# Side-chain changes in a minibinder against a FIST domain-containing protein

The starting design is a 75-residue minibinder that lays two helices against its target, a FIST domain-containing protein from Pseudomonadota.

Target sequence: MLHTTLISPHPETPTFLLTCTHTLQRTVIDPIHPAAVQDALGSQHLDLILLTAATELTLAAAEILHHRTGAPVLASNTLNETALPVARYLTDGEVVGLGPLAQTIYIPEGDIMCYALGSEGLLFTGPLFAGGATKHKANRTAIAKLGILPPDTTTHGGSTQGLPLGPLLEK

Starting design: SRLERMFERLEKRMKRLLKRKEEHMKELSKKLKKSGLSPEEKREILKKLEKKFDEMEKQFEEFRKELDELEEEER

The two are predicted to dock like this:
Amino acid sequence: MLHTTLISPHPETPTFLLTCTHTLQRTVIDPIHPAAVQDALGSQHLDLILLTAATELTLAAAEILHHRTGAPVLASNTLNETALPVARYLTDGEVVGLGPLAQTIYIPEGDIMCYALGSEGLLFTGPLFAGGATKHKANRTAIAKLGILPPDTTTHGGSTQGLPLGPLLEK
Amino acid sequence: SRLERMFERLEKRMKRLLKRKEEHMKELSKKLKKSGLSPEEKREILKKLEKKFDEMEKQFEEFRKELDELEEEER
């Protein structure tokens, strides 16, 4: 079971801290304030940093957080000219262990890597739905790839924190 | 050193941000001249965009402070 905590709100890349309640593995998705992540961790270990989007903000924050914590950074293999020491580049349809297993879902429109946790009913989408559902009705790749997930999947990302997936995919 | 490379990367990201701000503000100003919107509406739109960039600039100054702290810790 994953416990999900919103660390830093943001209209496009909110920061989430994930804790596996069985293994105590801790994963951060889309850091934007390294100090806020460290405050939430206290003395606890950070095991992984995941990026849904490689922005100037997430890349800078991930680099600082990696330096402070030693946590490896995982990101899409589509990153061009990154100065960040990415431990593993991810492709579409890969599996990443967060305790529970996450499956990667790459959305070329916007260069976004989503992370789906089927056993938890969770999906992390970063900026994919930023600005609300009406601004994203035309994304055919998201409909095709994410539409196979249960419509009651809890979706976390910009403008979509804790929302069911089904309505987000509708026109 | 590693910290020196981190400072260099941060400076490059800040420069890109400032260049993008300049280009976006210029493009938006041109569109607003043609828009038929009131002067007050134009001012509010430009103010929102400027505020968005100001927030990003503050964030990068916070990153700079974090790197300064790391440098002091590792001296």

Binder helix 1 presents arginines to target E56 and E63. Helix 2 sets F63 into a nonpolar patch around target L57, A60 and I64, and pairs glutamates with target R68. All structures and binding effects here come from computation, not experiment. Each mutant is made from, and compared with, the working design, the best binder so far.

1. The first mutant carries E66H. Binder E66 touches target P34 and I64, hydrogen-bonds to the A35 backbone and forms a salt bridge with R68. The mutant comes out behind in the prediction and is dropped. Histidine still meets target I64 and hydrogen-bonds to R68, but probably cannot make up for the lost charge pair and backbone bond.

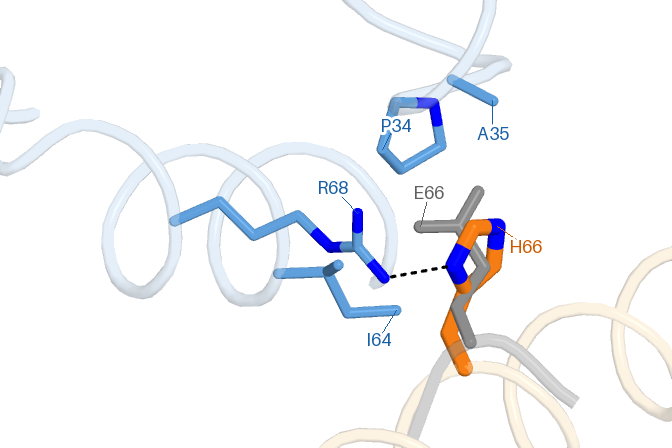
E66H is shown with the old side chain gray, the new one orange, and target P34, A35, I64 and R68 blue. Here and below, any dashes link polar atoms that lie close in one sampled model; the text goes by what most predictions agree on, which may be fewer bonds.

2. F60Y adds a hydroxyl to a ring that rests against target E56. The modelled interface deteriorates, so phenylalanine stays. Tyrosine holds no lasting target contact, suggesting that a polar tip on this ring is poorly accommodated.

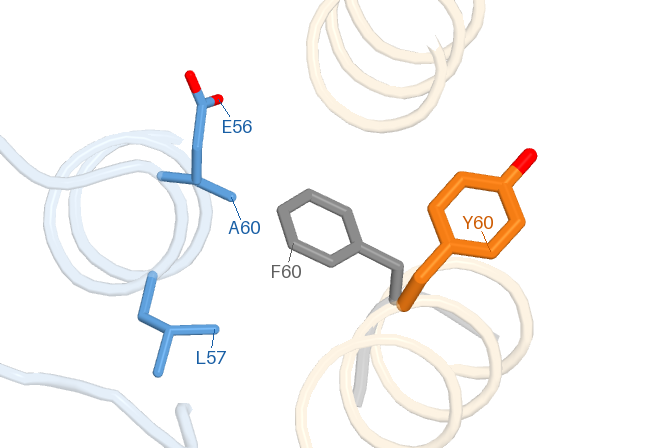
F60Y is shown with target E56, L57 and A60.

3. M56D replaces a helix 2 methionine that has no regular target partner. This mutant scores above the working design and replaces it. Aspartate hydrogen-bonds to target H10 and touches L57, while binder K52 gains contact with target E12. The short carboxylate probably anchors the helix to this target loop.

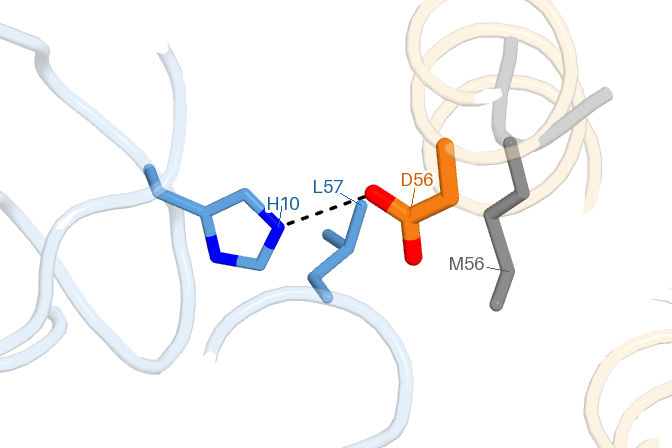
M56D appears beside target H10 and L57.

4. L70M alters a leucine lying against target H67 and R68. The prediction is essentially unchanged, and leucine is retained. Methionine reaches the same residues, so either nonpolar side chain seems adequate.

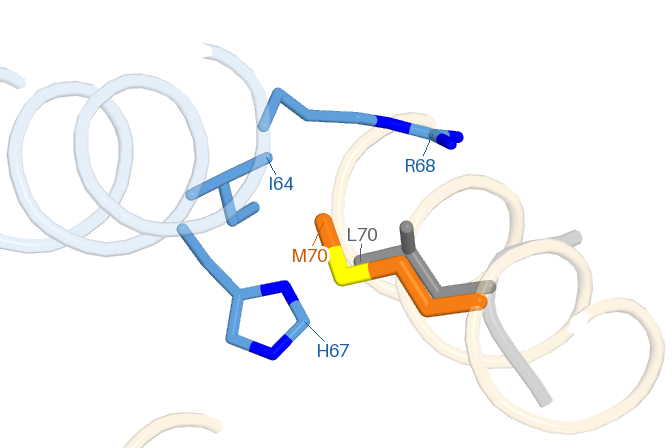
L70M is shown with target I64, H67 and R68.

5. E23R reverses the charge of a helix 1 residue with no persistent target contact. The mutant scores level with the working design and is not kept. Arginine also finds no partner, which probably explains the indifference.

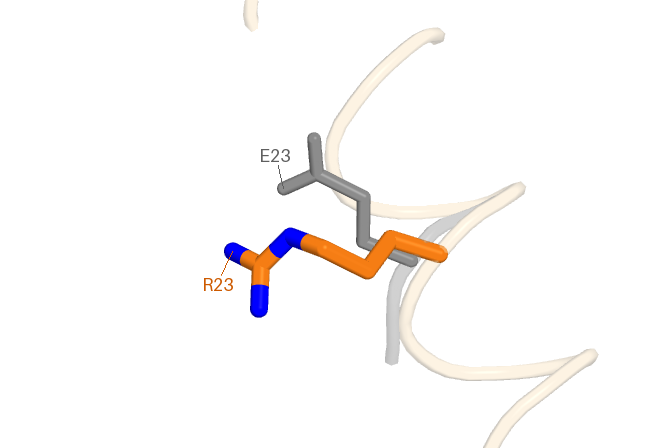
E23R is shown with no target residue near enough to draw.

6. F63Y and L70I are made together. Binder F63 sits among target I32, P34, L57, A60, A61 and I64, while binder L70 meets target H67 and R68. The modelled interface improves, and both changes are carried forward. Tyrosine preserves the ring's contacts and adds hydrogen bonds to the backbone of target I32 and L57. Isoleucine keeps leucine's partners, while binder R13 loses its salt bridge to target E56. The tyrosine bonds are a plausible source of the gain, but neither change is tested alone.

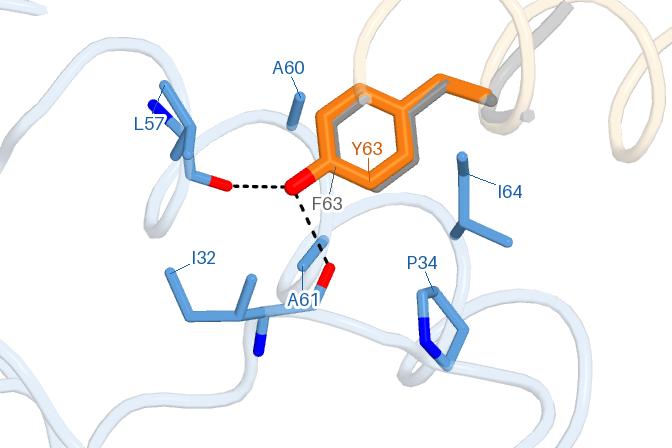
F63Y appears among target I32, P34, L57, A60, A61 and I64.

7. R2K exchanges an arginine that only grazes target H66 and H67. The model registers no real difference, so arginine remains. Lysine just brushes target H67, and such marginal contact probably contributes little.

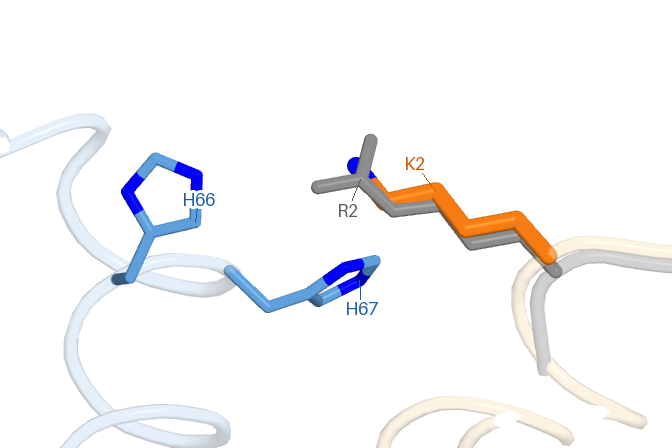
R2K is shown with target H66 and H67.

8. L67Q puts an amide where leucine leans on target I64. The change is expected to hurt and is discarded. Glutamine still touches target I64, and binder K52 and E66 gain contacts with target P11 and P34, respectively. The likely cost is a polar group covering a hydrophobic side chain.

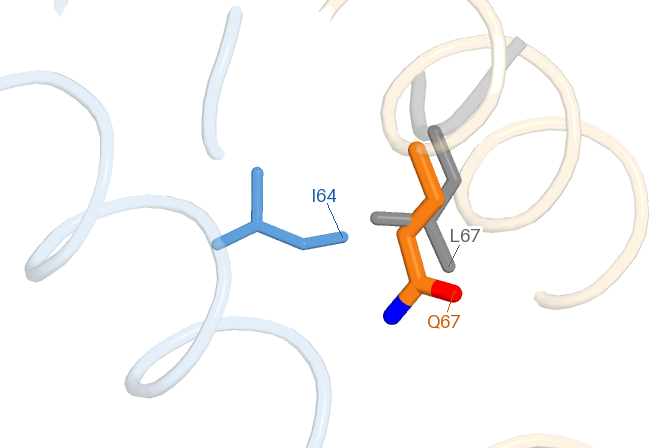
L67Q appears beside target I64.

9. L17I and K52R alter a leucine at the fringe of target E56 and a lysine salt-bridged to target E12. The pair comes out about even, and neither is adopted. Isoleucine settles against target E56, and arginine preserves the bridge. Binder R13 regains its bridge to target E56 as binder R16 loses one to target E81, so gains and losses may cancel.

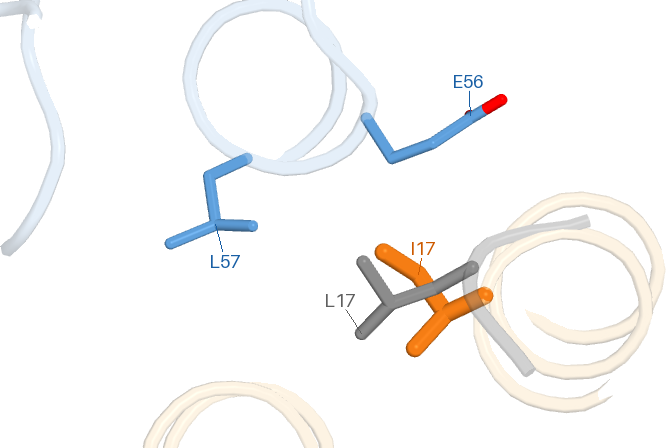
L17I is shown with target E56 and L57.

10. M6Y and E73W introduce aromatic rings where methionine touches target E63 and H67 and glutamate pairs with target R68. The mutant scores far below the working design and is dropped. Tyrosine keeps methionine's partners, but tryptophan makes no stable target contact, and contacts shift along both binder helices. Losing the salt bridge to target R68 plausibly contributes, although this mutant cannot separate the changes.

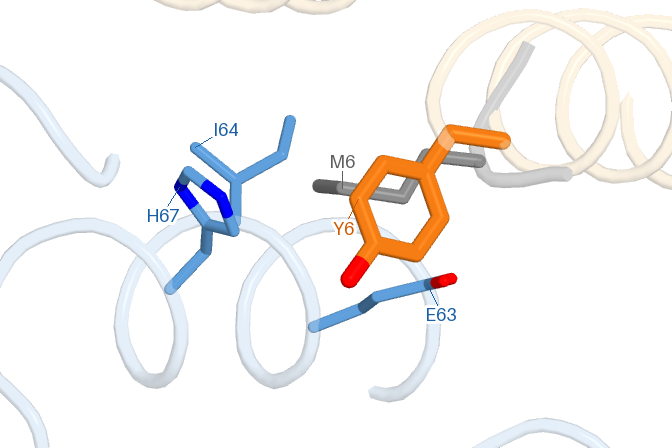
M6Y, from the double mutant, appears with target E63, I64 and H67.

11. M6Y alone replaces the same methionine beside target E63 and H67. By the model, this mutant is less likely to bind, and methionine stays. Tyrosine touches only target E63, and binder F60 loses contact with target A60, so the rigid ring may disturb how the helices sit. The milder setback suggests that E73W adds its own penalty in the double mutant.

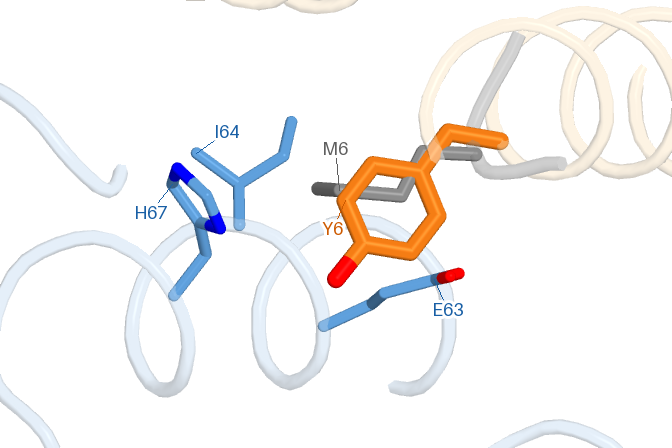
M6Y alone is shown with target E63, I64 and H67.

12. H24E changes a helix 1 histidine that has no consistent contact with the target. The mutant comes out ahead in the prediction and becomes the working design. Glutamate gains no partner either, so the contacts do not explain the result.

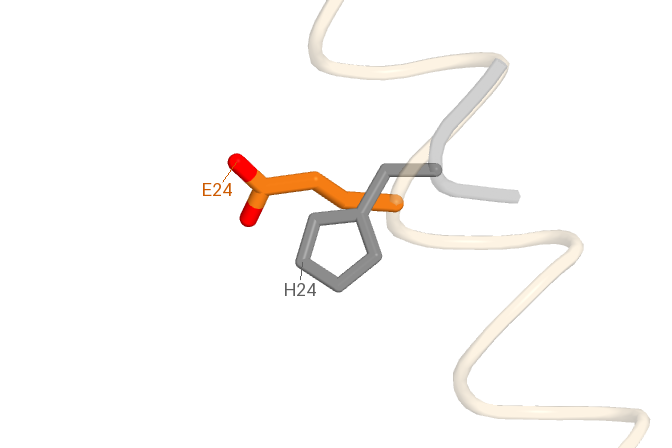
H24E is shown with no target residue close enough to include.

13. R16A and F60M are combined. Binder R16 forms salt bridges with target E56 and E81, and binder F60 now touches target E56, L57 and A60. Together the changes are expected to help, and both are kept. Alanine still touches target E56, and methionine retains only target L57. Binder R20 now pairs with target E56, while binder R13 trades a bridge to target E81 for a hydrogen bond to the target A83 backbone. Smaller side chains may let these arginines settle better, but the credit cannot be divided.

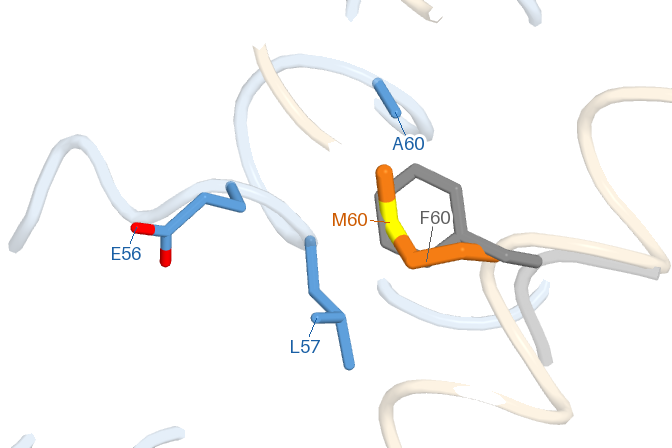
F60M appears with target E56, L57 and A60.

14. A16P replaces the new alanine next to target E56. The mutant falls far behind in the prediction and is rejected. The model cannot place it reliably on the target. Proline lacks the backbone amide hydrogen that a helix needs, so it probably disrupts helix 1.

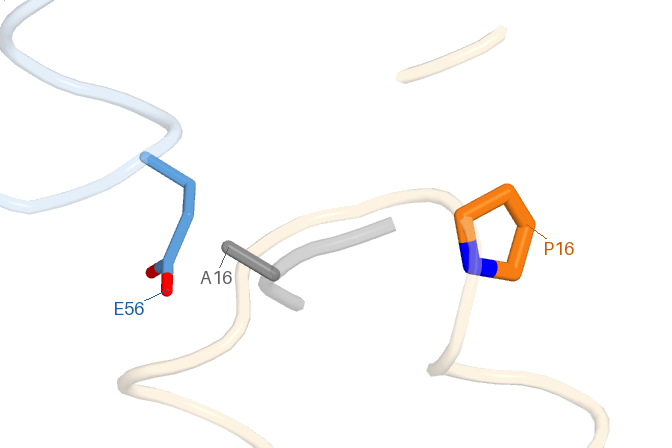
A16P is laid onto the earlier design's pose, beside target E56.

15. R9T and Y63P alter an arginine salt-bridged to target E63 and the tyrosine bonded to the backbone of target I32 and L57. The modelled interface deteriorates, and neither change is retained. Threonine touches target A83 without replacing the bridge, and proline reaches only target A60. The emptied patch, lost charge pair and strain in helix 2 could all contribute.

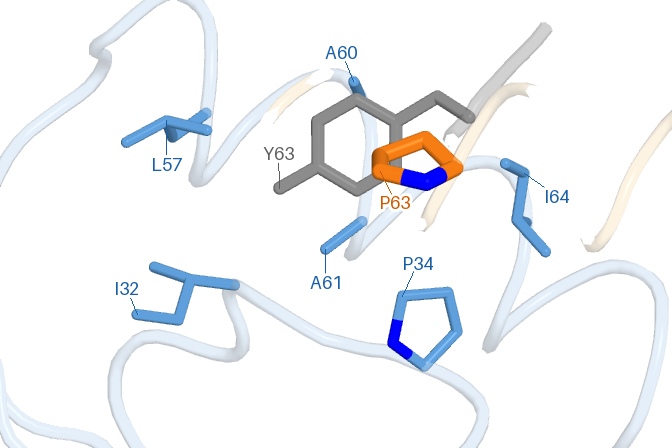
Y63P appears among target I32, P34, L57, A60, A61 and I64.

16. R13L accompanies Y63W. Binder R13 lies along target E56, L59 and A60, pairs with E63 and bonds to the A83 backbone; binder Y63 fills the nonpolar patch. By the model, the mutant is much less likely to bind, and it is discarded. No dependable arrangement of the complex emerges. Leucine cannot reproduce arginine's polar bonds and tryptophan may be too large, but neither effect is isolated.

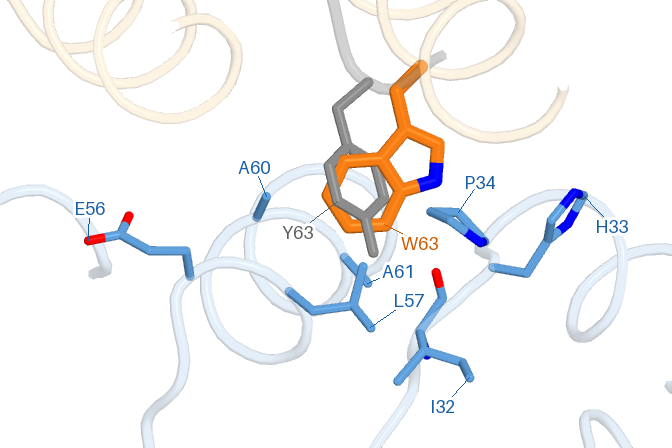
Y63W is shown with target I32, H33, P34, E56, L57, A60 and A61.

17. D56H replaces the aspartate that bonds to target H10, touches L57 and sits near the like charge of E12. The mutant scores far below the working design, so aspartate stays. Its position on the target is too uncertain to assign contacts. As with M56D, the result suggests that a small hydrogen-bond acceptor suits this site despite the nearby negative charge.

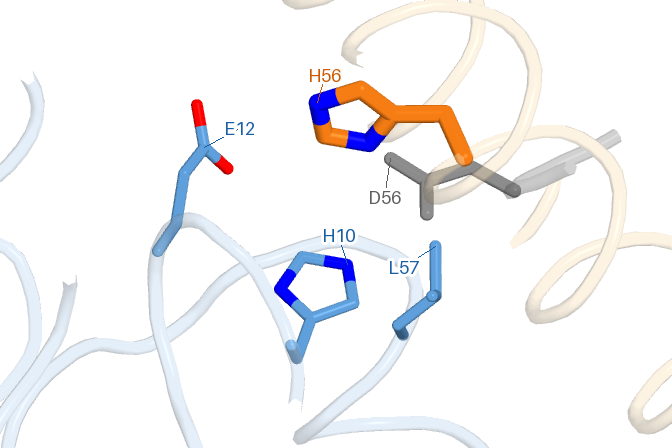
D56H is laid onto the earlier design's pose, with target H10, E12 and L57.

The best design overall is mutant 13, which carries R16A, H24E, M56D, F60M, F63Y and L70I and comes out far ahead of the start, with a confidently predicted interface.

Final design: SRLERMFERLEKRMKALLKRKEEEMKELSKKLKKSGLSPEEKREILKKLEKKFDEDEKQMEEYRKELDEIEEEER

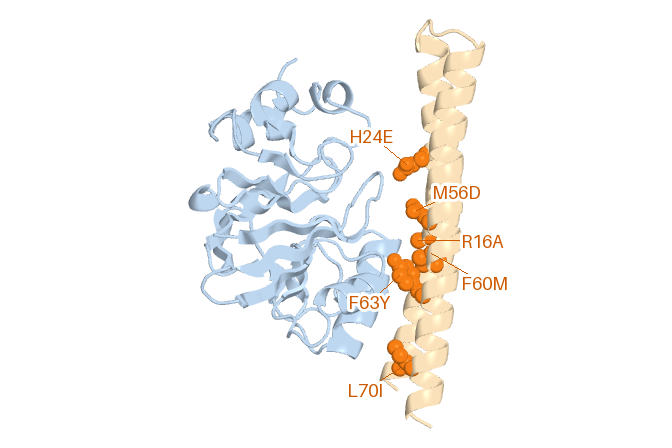
The final complex is shown with the target pale blue, the binder pale orange and side chains that differ from the start as orange spheres.

The predictions favor a binder that fills the patch formed by target I32, P34, L57, A60, A61 and I64 with a tyrosine at position 63, whose hydroxyl can reach the target backbone. They also favor aspartate at 56, facing target H10. Flexible or aliphatic nonpolar side chains suit binder positions 6, 60, 67 and 70, with methionine at 60 supported only alongside alanine at 16. Glutamate at 24 is preferred for reasons the contacts leave open.

Around this core, the favored charges complement the target: binder R9, R13, R20 and K52 face target E63, E56 and E12, and binder glutamates at 66, 69 and 73 sit toward target R68. The predictions argue against tyrosine at 6 or 60, histidine at 56 or 66, glutamine at 67 and proline at 16. With less certainty, because the changes come in pairs, they also disfavor proline or tryptophan at 63 and removing the charges at 9, 13 and 73.